The target is a response regulator from Bacteroidota.

Target sequence: MKRIIIVDDDPGLRDAYGAILNENEYQLVFYSDAMPVLNHEFERPDLFLLDKQLSGVDGLDVCRFLKNDKETSDIPIIMLSASPAIERLAADAGADFALEKPFNINALREMVNNCLPK

Starting nanobody, numbered sequentially along the chain: QVQLVESGGGLVQAGGSLRLSCAASGRTRGILTMGWFRQAPGKEREIVGAITWYSDSTYYADSVRGRVTISRDYAQNTVYLQMNSLKPEDTAVYYCAAGQFSDYEERLSADGYNYWGQGTQVTVSS

In silico complex, binder last:
């Protein structure tokens, strides 16, 4: 079962991610802040979903951190943000994909499938 | 644990230059911000400048802007503070600090930094 780490400090979106992504197909791990990721207090995932707006931390810096660490640089990252510039900003940070909020449910599912080859 | 070690302090004449170094060791990979602070005798510790490690964004306090440059060597886990046109008012103990934040407003406060070096003395003679 593929493991997905989701970092988003909006508690309302936690339930939404669970409904959008089939929990019978994926092991979903939710963090409300960046500290578990920055401290390497996680089991290796197959995919990161990172919100750009995190308390005290810019999610793009978390993305750069993960992409500059040899242990995590090969893990796909999808950046999420309400910013219309997120696609450019995420690409500059080394993310694999970006999705502007609010997003189409099917767009998220397809993007996740593209990051997790069978 | 992160350990920070400053070096490069010393005695210099007014108008001179010094380059301070801060070598970081231990679990440094979770550090997003490095800062330089200074404390003169009888005064509170104050920000000199800061750098966001992965994006190279820098901040400088007004009292030193135009006279200092912060840079980093990613491969050596080292941050530098180049100080030029030094004045007697720059005499202080200079501290390197590191934190796991990247918010611009938090960079200015010592309270946000989790790790501190021992400090290195800079003395500027008139």
């Amino acid at each position: 079962m593929k493991r997905i780490i989701i970092v988003d400090d909006d508690p309302g979106l936690r339930d939404a991610y669970g409904a959008i992504l089939n929990e019978n197909e994926y092991q979903l791990v939710f963090y409300s802040d960046a500290m578990p990721v920055l401290n390497h207090e996680f089991e290796r995932p197959d995919l990161f979903l990172l919100d750009k707006q995190l308390s005290g931390v810019d999610g793009l810096d978390v993305c750069r951190f993960l992409k500059n660490d040899k242990e995590t640089s090969d893990i796909p990252i999808i950046m999420l943000s309400a910013s219309p510039a997120i696609e450019r900003l995420a690409a500059d940070a080394g993310a694999d994909f970006a999705l502007e909020k609010p997003f189409n449910i099917n767009a998220l599912r397809e993007m996740v499938n593209n990051c997790l080859p069978k | 644990q992160v350990q920070l070690v400053e070096s490069g302090g010393g005695l210099v004449q007014a108008g001179g230059s010094l380059r301070l170094s801060c070598a970081a060791s231990g679990r440094t990979r979770g550090i997003l911000t490095m800062g330089w602070f200074r404390q003169a005798p009888g005064k509170e510790r104050e920000i000199v400048g800061a750098i966001t490690w992965y994006s190279d964004s820098t901040y400088y306090a007004d009292s030193v802007r135009g006279r200092v440059t912060i840079s980093r060597d990613y491969a050596q886990n080292t941050v530098y503070l180049q100080m030029n046109s030094l004045k007697p008012e720059d005499t202080a103990v200079y501290y390197c600090a590191a934190g796991q934040f990247s918010d611009y407003e938090e960079r200015l406060s010592a309270d946000g930094y989790n790790y501190w070096g021992q400090g290195t003395q800079v003395t500027v003679s008139s």

Every structure and outcome here is a computer prediction, and none has been checked at the bench.

With the starting nanobody as the template, our first mutant carries two changes in CDR1, R29P and G30S. R29 lies against the target's F65 and forms a salt bridge with its D69, while G30 just brushes the target's L38 and F65. The mutant ranks lower, and the model cannot place it reliably on the target. Proline has neither the charge nor the reach of arginine, so losing the salt bridge is a plausible cause, though serine may also restrict a loop that relies on glycine's flexibility.

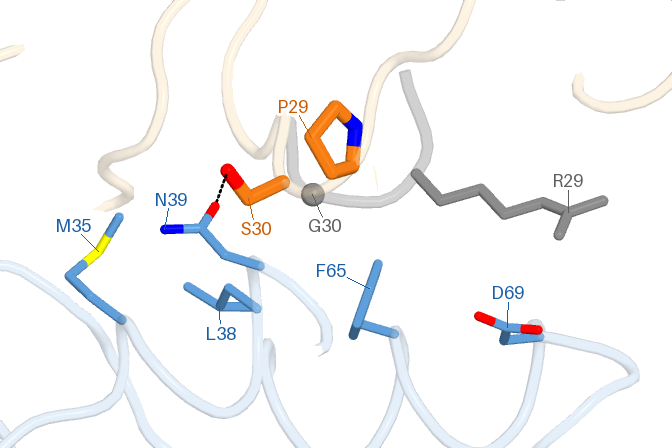
R29P and G30S near target residues M35, L38, N39, F65 and D69, with old side chains in gray, new ones in orange and the target's residues in blue. Only one of the repeated predictions is pictured each time, with dashes for its possible hydrogen bonds; the text follows the consensus of the predictions, so the two can differ.

Next, G30R is paired with E106Y in CDR3. G30 sits at the edge of the target's L38 and F65, and E106 grazes its G56. This one also ranks below the template, with no dependable pose. Going from no side chain to a long, charged one could crowd position 30, but we cannot separate that from the new tyrosine.

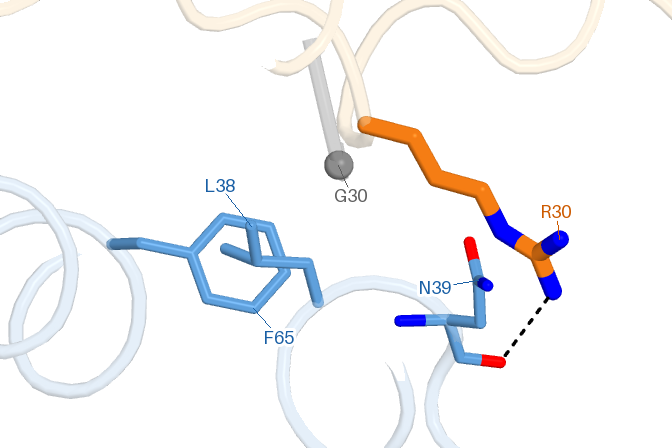
G30R beside the target's L38, N39 and F65.

Now consider I31V in CDR1 with Q100E in CDR3. I31 has no lasting contact with the target, whereas Q100 rests on the target's M35 and hydrogen-bonds to its N39. The result is a lower rank and an uncertain placement. Glutamate keeps glutamine's shape, but it gives up the amide's hydrogen-bond donor and brings a charge next to a greasy methionine. That looks the likelier problem, although trimming residue 31 could alter the loop's own packing.

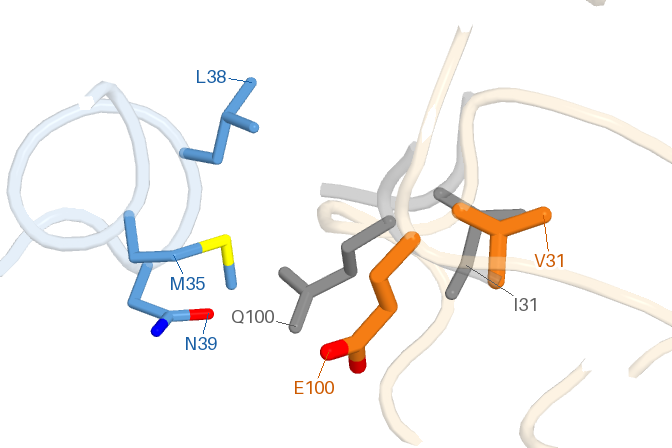
Q100E and I31V, shown with the target's M35, L38 and N39.

We move to CDR2 for Y54Q and S55Y. The nanobody's Y54 lies across R64, F65 and N68 on a target helix, and its S55 only skims the target's D61 and R64. The pair ranks lower, and no clear binding arrangement emerges. An aromatic ring offers a broad surface to a phenylalanine and to the flat end of an arginine. Glutamine probably cannot replace that surface, and a ring one position along evidently does not rescue the mutant.

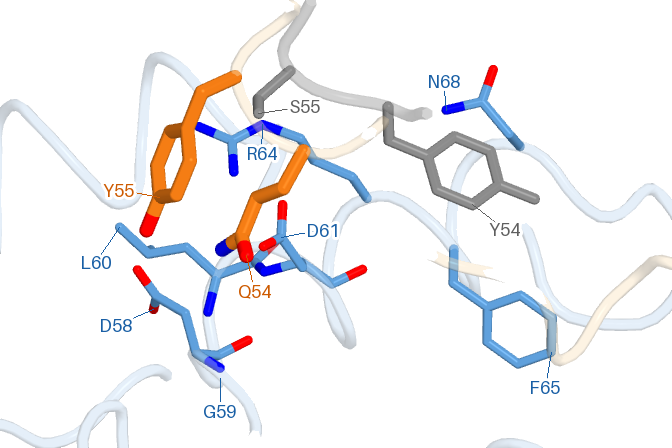
Y54Q and S55Y overlaid on the template's pose, with target residues including D61, R64, F65 and N68.

Back in CDR3, we have Q100Y and E106D. Glutamine 100 is the partner of the target's M35 and N39, and glutamate 106 has only a glancing contact with its G56. Again the template ranks higher, and the mutant's position is unresolved. Tyrosine could in principle cover a methionine, but its hydroxyl sits well beyond where the amide was, so the hydrogen bond to N39 may be hard to keep. The aspartate's share is unknown.

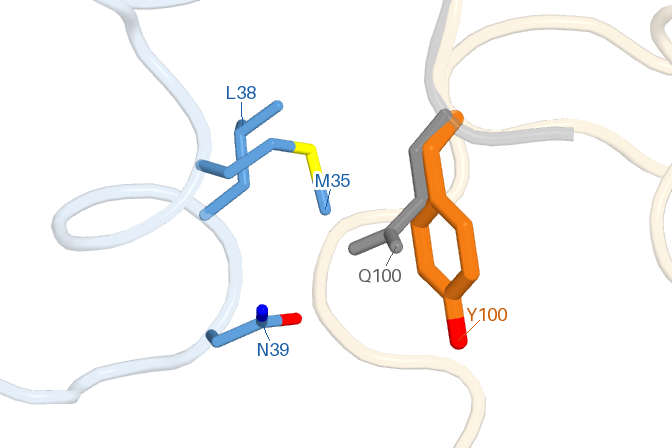
Q100Y next to the target's M35, L38 and N39.

The next mutant combines L32D in CDR1 with E106L. L32 nestles against the target's L38 and D61, while E106 is on the fringe, by its G56. It comes out lower in rank, without a trustworthy pose. Aspartate would remove a hydrophobic contact with L38 and put a negative charge beside the negative D61. Either could explain the outcome, though the leucine at 106 may contribute.

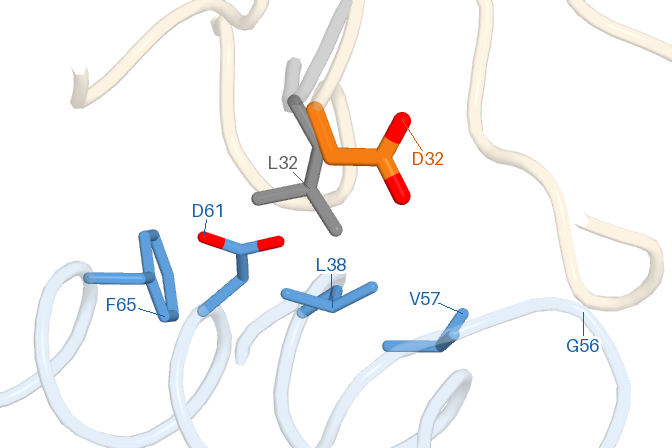
L32D overlaid on the template's pose, near the target's L38, G56, V57, D61 and F65.

What about L32F together with S55L? These replace the leucine that meets the target's L38 and D61, and the serine that lightly touches its D61 and R64. This mutant ranks lower too, and the model fails to settle on a complex. Phenylalanine is hydrophobic but larger and flatter than leucine, so position 32 may need the right shape as well as the right chemistry. Alternatively, the extra bulk at 55 may be at fault.

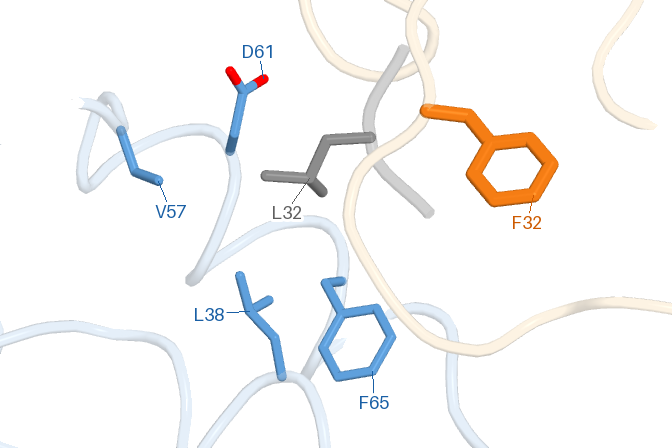
L32F among the target's L38, V57, D61 and F65.

G30D, Y54I and F101W then alter all three CDRs at once. G30 borders the target's L38 and F65, Y54 covers its R64, F65 and N68, and F101 makes faint contact with its G56 and V57. The combination ranks below the template and has no convincing pose. Isoleucine, like glutamine before it, lacks the flat ring at 54, but aspartate at 30 and the larger tryptophan are also reasonable suspects.

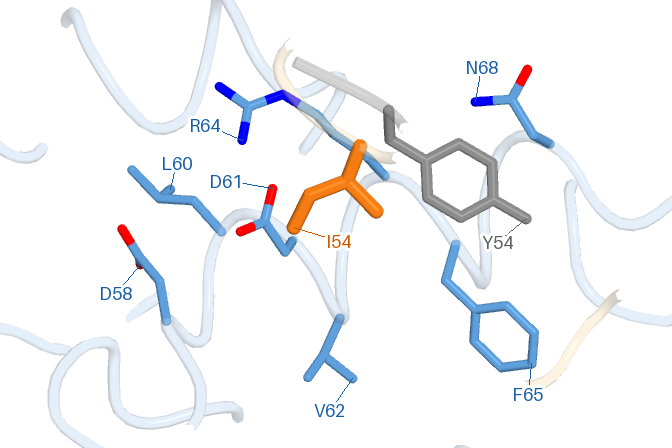
Y54I overlaid on the template's pose, with target residues including D61, R64, F65 and N68.

Now take F101Y and E106G, both in CDR3. F101 only just reaches the target's G56 and V57, and E106 just reaches G56. This mutant ranks far higher and becomes the template. Y101 lies against the target's M35 and G56, while G106 has no steady contact. The tyrosine may seat the ring better between the target's helix and loop, although no hydrogen bond is seen for its hydroxyl. Glycine may let CDR3 relax, or remove a charge near an acidic surface. The two changes arrive together, so neither gets sole credit.

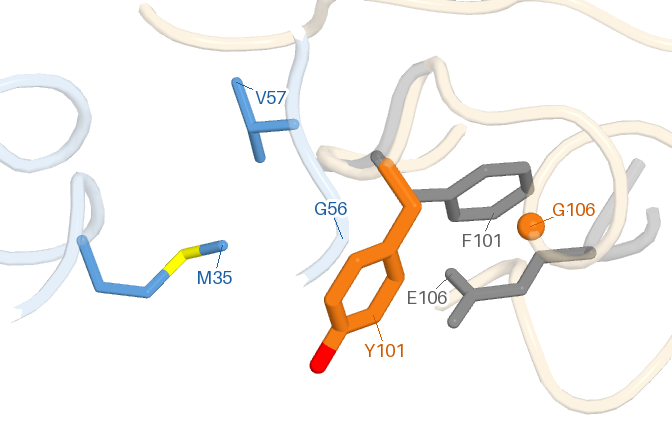
F101Y and E106G, with the target's M35, G56 and V57.

On this template we try R29N and Y101A. Here R29 leans on the target's H40, hydrogen-bonds to it, and forms salt bridges with its D69 and E71. Y101 contacts the target's M35 and G56. The mutant ranks far lower, and its placement is unreliable. Asparagine is short and neutral, so it cannot form those salt bridges, and alanine removes the ring altogether. The interface probably weakens in both places.

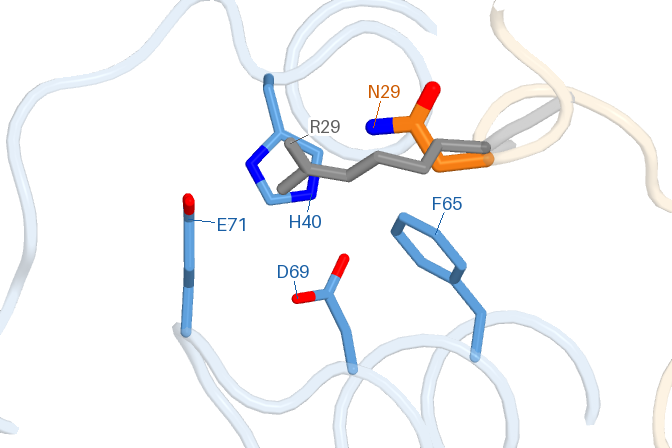
R29N overlaid on the template's pose, near the target's H40, F65, D69 and E71.

Y54W and Q100I come next, replacing the tyrosine on the target's R64, F65 and N68 and the glutamine on its M35 and N39. They rank far below the template, with no well-defined complex. Tryptophan keeps an aromatic surface but may be too large for the spot. Isoleucine could suit methionine, yet its side chain cannot hydrogen-bond to N39, which fits the idea that the amide at 100 matters.

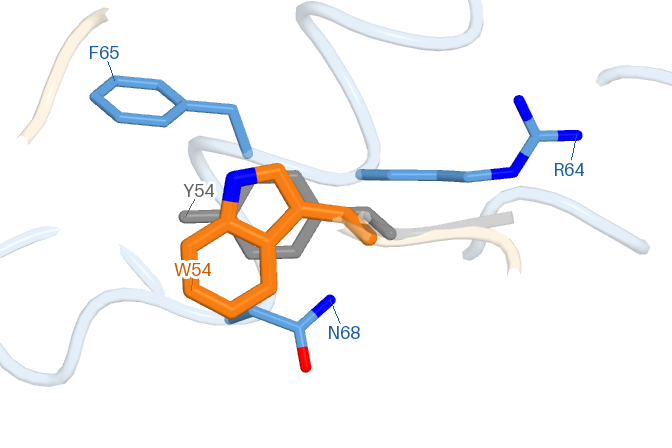
Y54W against the target's R64, F65 and N68.

We turn to S57D in CDR2 and Y104E in CDR3, where neither original residue keeps any contact with the target. The mutant ranks higher, so both changes join the template. The new aspartate and glutamate make no steady contact either, and the contacts therefore do not explain the gain. An effect on loop shape or overall charge is possible, but that is conjecture.

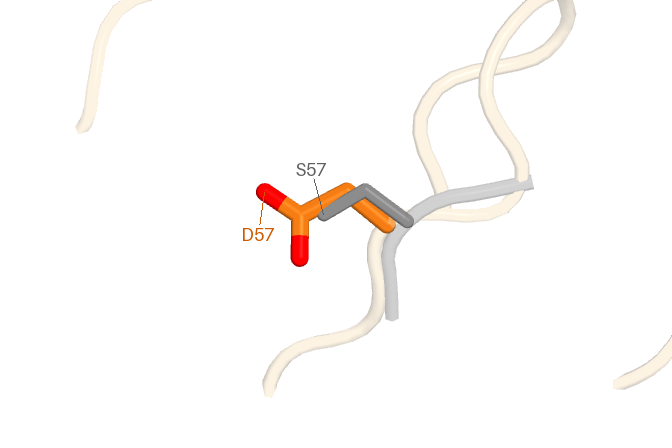
S57D, with no target residue close enough to be drawn.

The following mutant has S55R and Q100E. In the current template, the nanobody's S55 rests against the target's R64, and Q100 still engages its M35 and N39. The rank is much lower, and the model finds no pose it can support. Arginine at 55 would bring bulk and a positive charge up to another arginine. Q100E has now appeared in lower-ranking mutants with different partners, which strengthens the suspicion against it without isolating it.

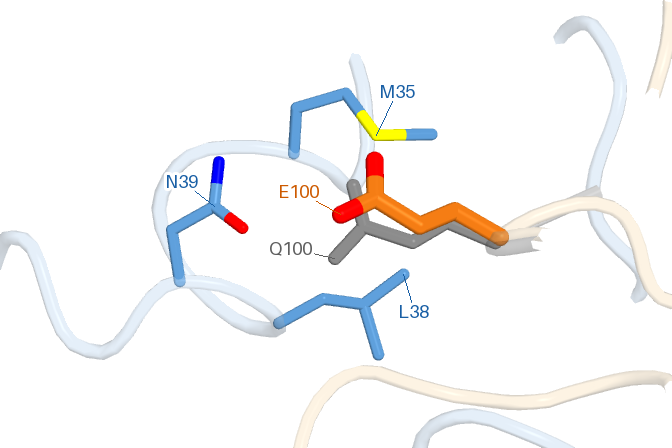
Q100E overlaid on the template's pose, beside the target's M35, L38 and N39.

Then we have R29Y, Q100L and Y101F. R29 engages the target's H40, D69 and E71, Q100 its M35 and N39, and Y101 its M35 and G56. Together these rank far lower and leave the binding arrangement in doubt. The changes remove a positive charge, an amide and a hydroxyl, so the likely lesson is that nonpolar bulk does not substitute for well-placed polar groups. Although position 101 returns to phenylalanine, the accompanying changes keep us from judging the hydroxyl alone.

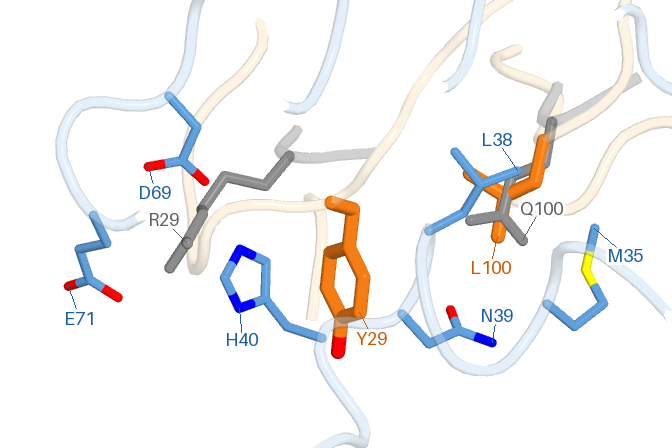
R29Y and Q100L, with the target's M35, L38, N39, H40, D69 and E71.

Consider T33V in CDR1 with D103S and L108I in CDR3. T33 and L108 have no regular contact with the target. D103 lies against the target's G56, and the two share a backbone-to-backbone hydrogen bond. This mutant ranks higher, and all three changes are carried forward. S103 keeps that bond, adds another to the G56 backbone, and now touches the target's V57 as well. Nearby, Q100 gains contact with the target's L38 and Y101 with its V57. A small, neutral serine may let CDR3 sit closer to a loop that carries the acidic D58. V33 and I108 still make no steady contact, but they could help indirectly.

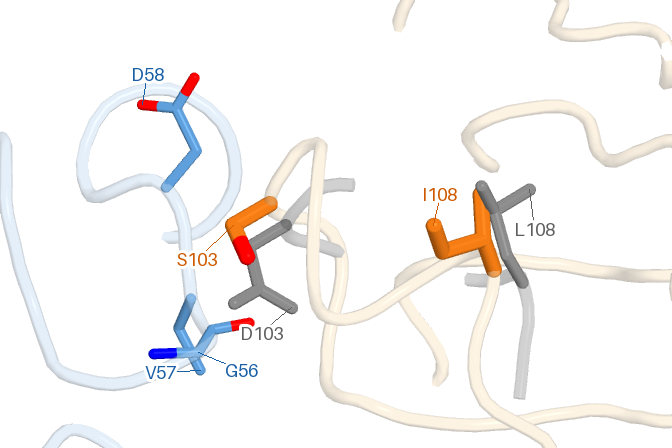
D103S and L108I, with the target's G56, V57 and D58.

Now we make G30N and S102I. G30 is marginally in touch with the target's L38 and F65. S102, in CDR3, hydrogen-bonds backbone to backbone with the target's G56, bonds to the backbone of its D58, and both touches and hydrogen-bonds to its D61. The template ranks far above this mutant, which has no reliable pose. Isoleucine removes the hydroxyl and pushes a branched, nonpolar group into a close polar network, which probably disrupts it. Asparagine may add to the damage, since every mutant that replaces G30 ranks lower.

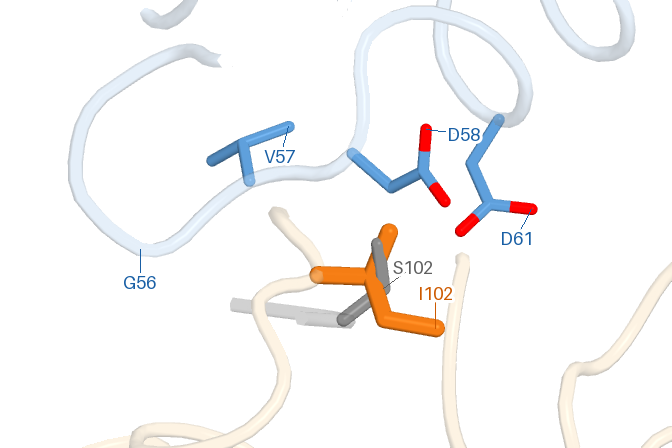
S102I overlaid on the template's pose, near the target's G56, V57, D58 and D61.

The best design overall is thus the template carrying T33V, S57D, F101Y, D103S, Y104E, E106G and L108I. It ranks far higher than the starting nanobody, and its predicted interface is of moderate confidence.

Final sequence: QVQLVESGGGLVQAGGSLRLSCAASGRTRGILVMGWFRQAPGKEREIVGAITWYSDDTYYADSVRGRVTISRDYAQNTVYLQMNSLKPEDTAVYYCAAGQYSSEEGRISADGYNYWGQGTQVTVSS

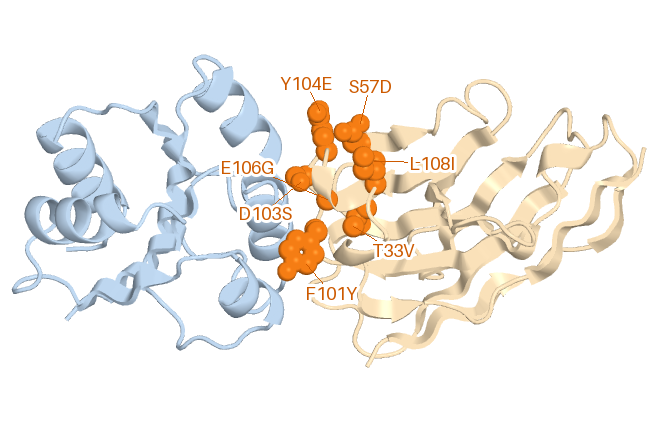
The whole final complex, with the target in pale blue, the nanobody in pale orange and side chains that differ from the start as orange spheres.

So what does this target want from a binder? The predictions favor an interface centered on the nanobody's residues 100 to 103. They favor glutamine at 100, covering the target's M35 and L38 while hydrogen-bonding to its N39, and tyrosine at 101, lying against its M35, G56 and V57. Small, polar serines suit 102 and 103, where the nanobody bonds to the backbone of the target's loop and, through 102, to its D61.

Around that center, the favored design has a long, positive arginine at 29 for the target's H40, F65, D69 and E71, a leucine at 32 for its L38 and D61, and a tyrosine at 54 for its R64, F65 and N68. Positions 30 and 55 stay small, as glycine and serine.

The predictions disfavor losing the charge at 29, the amide at 100 or the hydroxyl at 102, along with an acid or a ring at 32, replacements for the tyrosine at 54, and added bulk at 30 or 55. Every mutant combines changes, so these preferences remain inferences. The predicted gains all come from keeping the side chains at 29, 32, 54, 100 and 102 while adjusting their neighbors and residues outside the interface.